Q: What surface does this nanobody cover on its target, a triosephosphate isomerase from the Patescibacteria group?

A: It covers a largely helical patch, where phenylalanine and isoleucine side chains lie among charged residues and neighbouring loops. All structures and binding outcomes here come from computation rather than measurement.

Q: The target sequence is: MYNLKMAKKIIIANWKMNPETGEKAKELFSLSRKAALKLKNTKVVICPPNIYFQSLGGLASKSGRISMGAQDVSIFSGSGPQTGEISAEMLKKIGVEYVILGHSSRRELGESGSDINKKIKNSLATGLKPILCVGEKERCDNGEFMKVVEAQLKESLDGLKSEKSLKNLIIAYEPVWAISKKGSFKADNPDSVFGMSIFIRKTLAAILGEDAVKKIPIIYGGSVASQTVKDFLERGGVNGLLVGGKSLVAKEFEEILKIADSSK

The starting nanobody, numbered sequentially rather than by an antibody scheme, is: QLQLVESGGGLVQAGGSMRLSCAASGSISNEVMGWHRQAPGKQRELVAAIRDVGTFIDDSVKGRFTISRDNTKNTVYLQMNSLKVEDTAVYYCARLSFEGLPVDFYWGQGTQVTVSS

The two are predicted to dock like this:
Amino acid sequence: MYNLKMAKKIIIANWKMNPETGEKAKELFSLSRKAALKLKNTKVVICPPNIYFQSLGGLASKSGRISMGAQDVSIFSGSGPQTGEISAEMLKKIGVEYVILGHSSRRELGESGSDINKKIKNSLATGLKPILCVGEKERCDNGEFMKVVEAQLKESLDGLKSEKSLKNLIIAYEPVWAISKKGSFKADNPDSVFGMSIFIRKTLAAILGEDAVKKIPIIYGGSVASQTVKDFLERGGVNGLLVGGKSLVAKEFEEILKIADSSK
Amino acid sequence: QLQLVESGGGLVQAGGSMRLSCAASGSISNEVMGWHRQAPGKQRELVAAIRDVGTFIDDSVKGRFTISRDNTKNTVYLQMNSLKVEDTAVYYCARLSFEGLPVDFYWGQGTQVTVSS
Repeated sequence: MYNLKMAKKIIIANWKMNPETGEKAKELFSLSRKAALKLKNTKVVICPPNIYFQSLGGLASKSGRISMGAQDVSIFSGSGPQTGEISAEMLKKIGVEYVILGHSSRRELGESGSDINKKIKNSLATGLKPILCVGEKERCDNGEFMKVVEAQLKESLDGLKSEKSLKNLIIAYEPVWAISKKGSFKADNPDSVFGMSIFIRKTLAAILGEDAVKKIPIIYGGSVASQTVKDFLERGGVNGLLVGGKSLVAKEFEEILKIADSSK
Repeated sequence: QLQLVESGGGLVQAGGSMRLSCAASGSISNEVMGWHRQAPGKQRELVAAIRDVGTFIDDSVKGRFTISRDNTKNTVYLQMNSLKVEDTAVYYCARLSFEGLPVDFYWGQGTQVTVSS
């Protein structure tokens, strides 16, 4: 009696504003898909720029092992006069299943907690799976950084306590100080991430109720490399990773996926 | 089936100290262990958690409570110092599993801590 279960880990590749060409996007996706199809316990989500969904859309796996995600979505629903906007319904219809929301790069451009809240509600209503990013800009000894993360969660999740689709929500903890920057690499450590993952779960329980929180994955979105993946997954109290720059290097991403799949 | 047995609760004066123990029936190496409490009329809340050396201590008890573990005895401890009347609650040991979804919690029976003024 052998039982295949749903994935125990989720690895989300945030391509950001990359790659520059559709040919490179197709190559990177094909290599990442090949790696993902070998996994037994790991779900993979690839989040390219919107311009690549049509060329990549037919390549997602039938088994559901690899899925597509958007990097953002409109605060407006359906279709309408909003020039430049792409709605959750439009993304859903072309096979997108996930959407990154509240990423630090969007907050830096002025995106508010209220905007993020609307995007989460629209995403859940259409059956997309929102990946809500939270994280402090700076770390200090007095614990005020925890209040920043708490506020981000409260504002973004306002009014969602009775939402039936909360199991579709994912939280990504992405401390801004630990995101790879040009000319530097800073990473959090697994024990610190553990403390924050527990804090986030406690905060979510207060906002959404304990039963809902048990179904919501928490993932780590700071700088990761193949050498550190096992430590974050085994000691960090997280269900997966949001991978930025390392997701753009096919061999490095393949190694990250292999290690994640064999981690407990 | 893992069993968790709490001990060390009782009556203590405000300002005092108390150490709770949670003995597990099996190995707790690489497990996430925690302490929750439930005050009268309130919801159960997480107070502390530990995995190896990584810890979480809730802000309401930071500086007063410390969580620790002894893997050779399969035991988790909660050291409670400078106790206040508002710390009065039933304290539960828990094992938290993050290996899949839904996240699973395994609870002990609880031990009463009463802090008198």

What does phenylalanine 98 to leucine do in the binder's CDR3?

A: Predicted binding is stronger, and this design becomes the parent sequence, the base for further edits. Phe98 rests against target Ile198, Arg201 and Gly237. Leucine keeps the Arg201 contact and a backbone hydrogen bond to target Asn239, so the ring seems dispensable, though the contacts don't explain the gain.

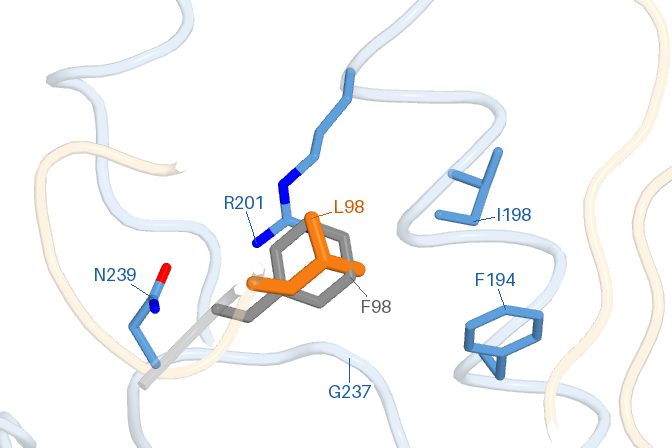
Phenylalanine 98 to leucine near target Ile198, Arg201 and Asn239, with the old side chain gray, the new one orange and target residues blue. These views use one predicted model apiece and draw its polar contacts as dashes; the text follows the consensus of the predictions, so the two can differ.

Q: And proline 102 to arginine, in the same loop?

A: It weakens predicted binding and is dropped. Proline sits against target Lys214, which arginine only grazes. Binder Leu98 also loses its hydrogen bond as the loop's contacts rearrange, suggesting that the rigid proline holds CDR3 in shape.

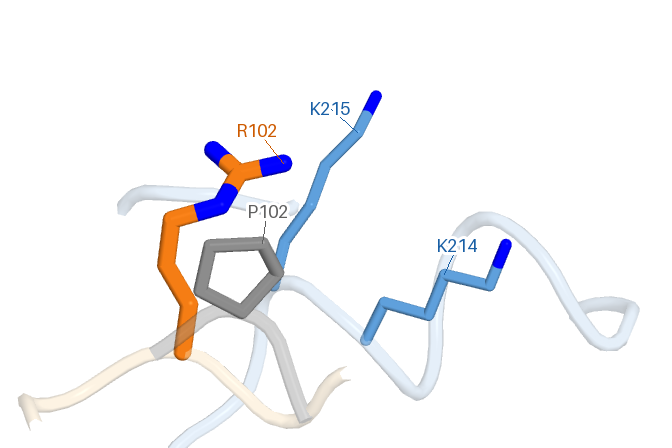
Proline 102 to arginine, beside target Lys214 and Lys215.

Q: What about isoleucine 50 to leucine, in CDR2?

A: Predicted binding is essentially unchanged, so isoleucine stays. Either isomer only brushes target Phe194, and a new contact between binder Val53 and target Asp191 brings no evident benefit.

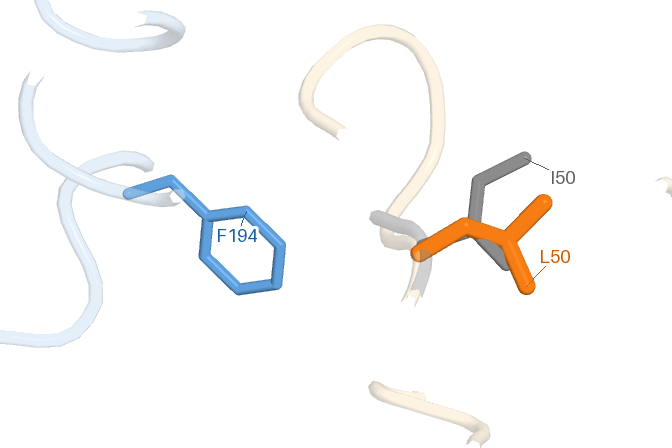
Isoleucine 50 to leucine, near target Phe194.

Q: And threonine 55 to valine, also in CDR2?

A: Predicted binding holds level, and the parent sequence stands. Both residues skim target Phe194 and Gly195, probably too lightly for a methyl in place of a hydroxyl to matter.

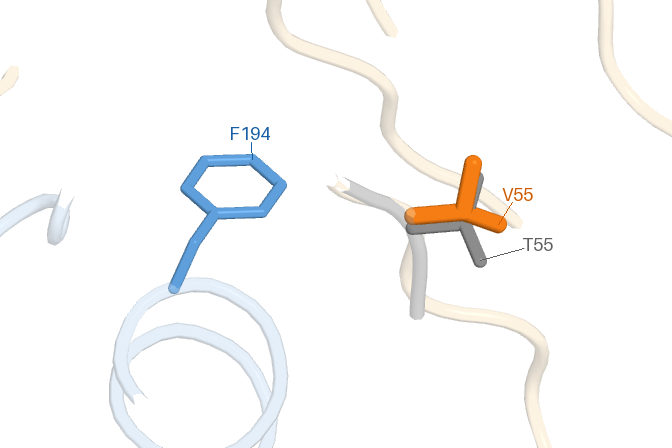
Threonine 55 to valine, near target Phe194.

Q: How do glycine 100 to aspartate and phenylalanine 105 to tyrosine fare together?

A: This CDR3 pair strengthens predicted binding and is carried forward. Gly100 lies at the fringe of target Asn239, while Asp100 just reaches target Lys8, an opposite charge. The ring at 105 moves from target Glu210, its partner in the parent sequence, to Lys214. Either edit could be responsible.

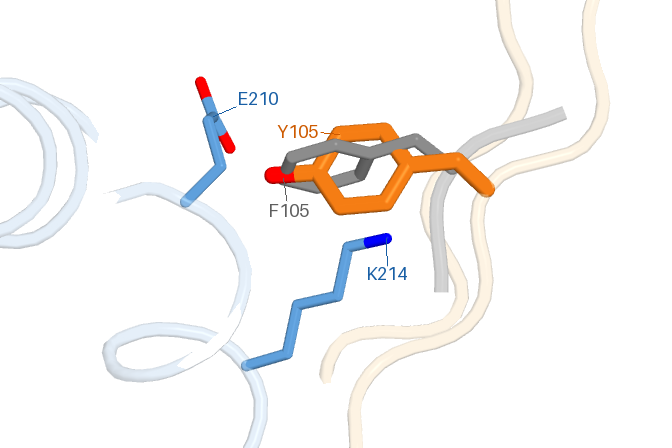
Phenylalanine 105 to tyrosine, with target Glu210 and Lys214.

Q: What of valine 53 to tyrosine in CDR2, with glutamate 99 to arginine in CDR3?

A: The design has weaker predicted binding, so neither is kept. Two marginal positions gain contact, Tyr53 with target Arg235 and Arg99 with target Lys264. The latter brings positive charges together, which may outweigh the added packing.

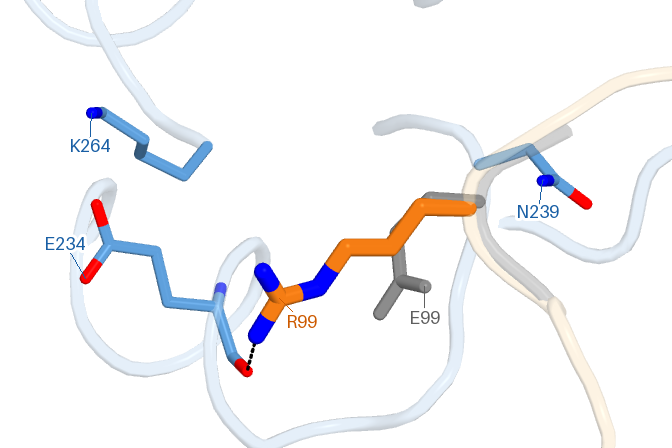
Glutamate 99 to arginine, near target Glu234, Asn239 and Lys264.

Q: And aspartate 58 to tryptophan in CDR2, with proline 102 to glutamine?

A: Predicted binding is far weaker, and both are discarded. The edits remove a salt bridge to target Lys202 and the proline lying against target Lys214. Either loss could matter, but the nanobody can't be placed reliably enough to describe new contacts.

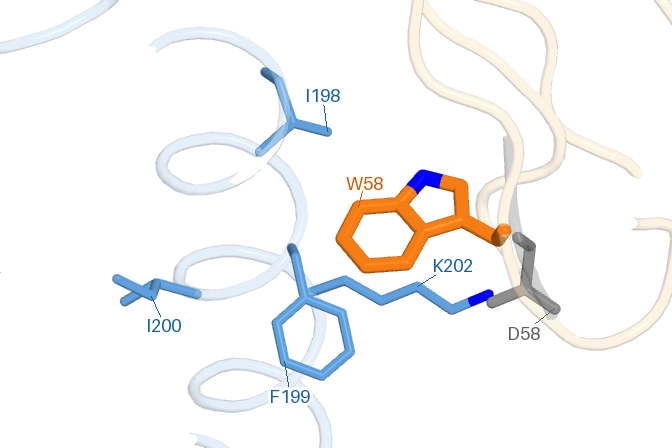
Aspartate 58 to tryptophan, overlaid on the parent's pose near target Phe199 and Lys202.

Q: What does proline 102 to arginine do in the current parent sequence?

A: Here it makes predicted binding far weaker, so proline remains. Arginine again hardly reaches target Lys214, binder Val103 stops packing there, and Leu98 loses its hydrogen bond to target Asn239. This also fits a loop-shaping role for proline.

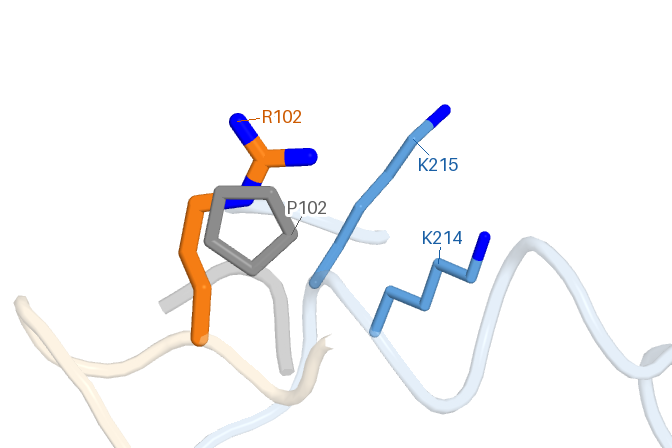
Proline 102 to arginine, with target Lys214 and Lys215.

Q: How about valine 32 to isoleucine in CDR1, with arginine 51 to glycine in CDR2?

A: Predicted binding weakens, and the pair is dropped. Position 32 still meets target Phe194. Glycine, however, gives up arginine's packing against target Phe194 and Arg235 and its hydrogen bond to the Glu234 backbone. The pose shifts, plausibly because that anchor is gone.

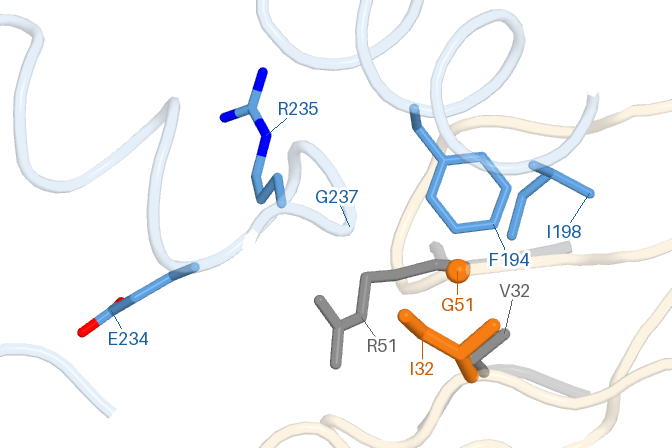
Arginine 51 to glycine and valine 32 to isoleucine, near target Phe194, Glu234 and Arg235.

Q: Suppose valine 32 to isoleucine comes with arginine 51 to glutamate and aspartate 58 to tyrosine?

A: The result is far weaker predicted binding, and none is kept. The nanobody docks differently, with Ile32 against target Gly195 and Ile198, while Glu51 and Tyr58 make little contact. Losing their predecessors' links to target Glu234 and Lys202 probably unseats it.

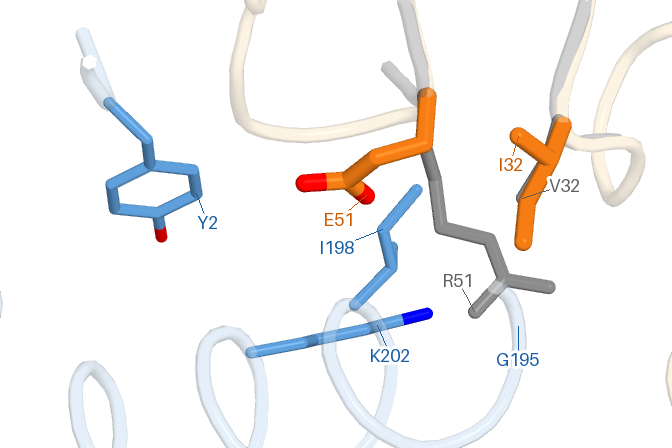
Arginine 51 to glutamate and valine 32 to isoleucine near target Gly195, Ile198 and Lys202, with the old binder overlaid on the new pose.

Q: What about valine 103 to leucine alone, in CDR3?

A: Predicted binding is weaker, leaving the parent sequence as it is. Both residues lie against target Lys214 and share a backbone-to-backbone hydrogen bond with it. Binder Tyr105 loses its contact with that lysine, perhaps costing more than a new salt bridge from Asp100 to target Lys8 returns.

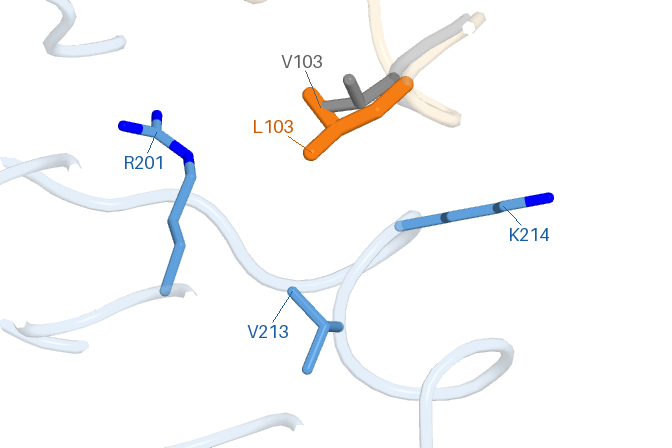
Valine 103 to leucine, beside target Arg201, Val213 and Lys214.

Q: And valine 103 to leucine with valine 53 to arginine and leucine 96 to methionine?

A: Together they give stronger predicted binding, and all three enter the parent sequence. Arg53 forms a salt bridge with target Asp191, which valine only brushes, and binder Asp52 pairs with target Arg235, though each also nears a like charge. Met96 in CDR3 just reaches target Ile198, whereas Leu96 has no steady contact, and Leu103 keeps the hold on target Lys214. Since Leu103 alone is unfavorable, the paired charges are a plausible cause, but no design isolates them.

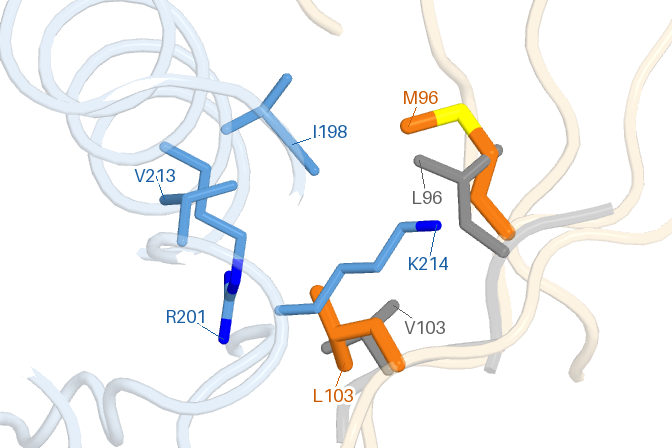
Valine 103 to leucine and leucine 96 to methionine, near target Ile198 and Lys214.

Q: What follows from valine 32 to isoleucine, arginine 51 to leucine and leucine 98 to phenylalanine?

A: Predicted binding is weaker, so these are set aside. Ile32 and Leu51 both maintain contact with target Phe194, and Phe98 regains target Ile198. But Leu51 cannot make arginine's hydrogen bond to target Glu234, and Phe98 undoes an earlier gain. Both may contribute.

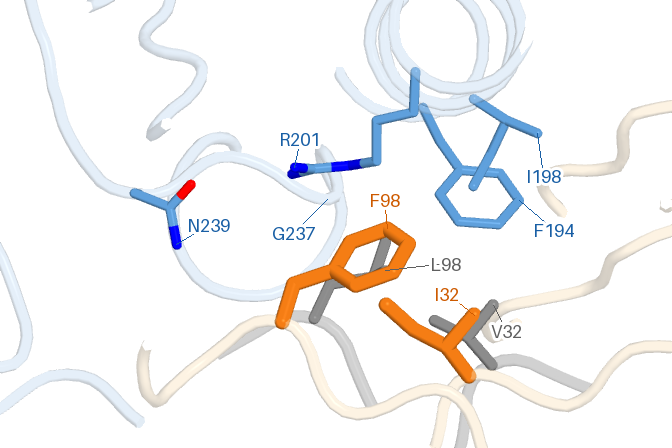
Leucine 98 to phenylalanine and valine 32 to isoleucine, near target Phe194, Ile198 and Arg201.

Q: And arginine 53 to leucine, aspartate 100 to asparagine and leucine 101 to tyrosine?

A: They leave predicted binding far weaker and are not kept. The neutral residues at 53 and 100 lose the parent's salt bridges to target Asp191 and Lys8, a likely cause. Tyr101 retains leucine's contact with target Pro217 and adds Asn239, apparently without compensating.

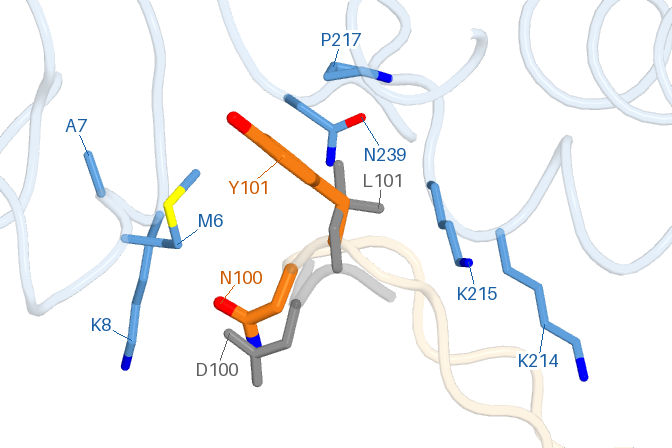
Leucine 101 to tyrosine and aspartate 100 to asparagine, near target Lys8, Pro217 and Asn239.

Q: Which design is best overall?

A: The one carrying Arg53, Met96, Leu98, Asp100, Leu103 and Tyr105, with a confidently modelled interface and far stronger predicted binding than the start. Its sequence is: QLQLVESGGGLVQAGGSMRLSCAASGSISNEVMGWHRQAPGKQRELVAAIRDRGTFIDDSVKGRFTISRDNTKNTVYLQMNSLKVEDTAVYYCARMSLEDLPLDYYWGQGTQVTVSS

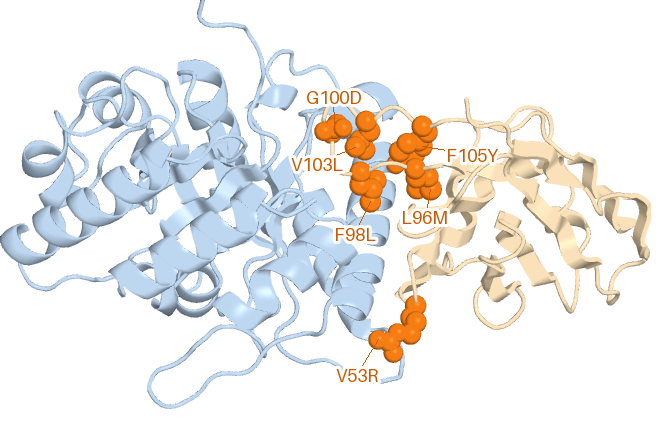
The final complex, with the target pale blue, the binder pale orange and side chains that differ from the start as orange spheres.

Q: What does this target want from a binder?

A: The predictions favor covering target Phe194, Ile198 and Phe199 with nonpolar residues, here Val32, Ala49 and Phe56, and matching the charges around them. That means acids at binder positions 52, 58 and 100 for target Arg235, Lys202 and Lys8, and arginines at 51 and 53 for the target's Glu234 backbone and Asp191. Support for these comes from contacts and combined edits.

Single edits favor leucine over phenylalanine at 98 and proline over arginine at 102, in a CDR3 whose backbone bonds to target Asn239 and Lys214. The predictions argue against replacing Pro102 or Arg51, or trading the salt bridges at 53, 58 and 100 for neutral side chains.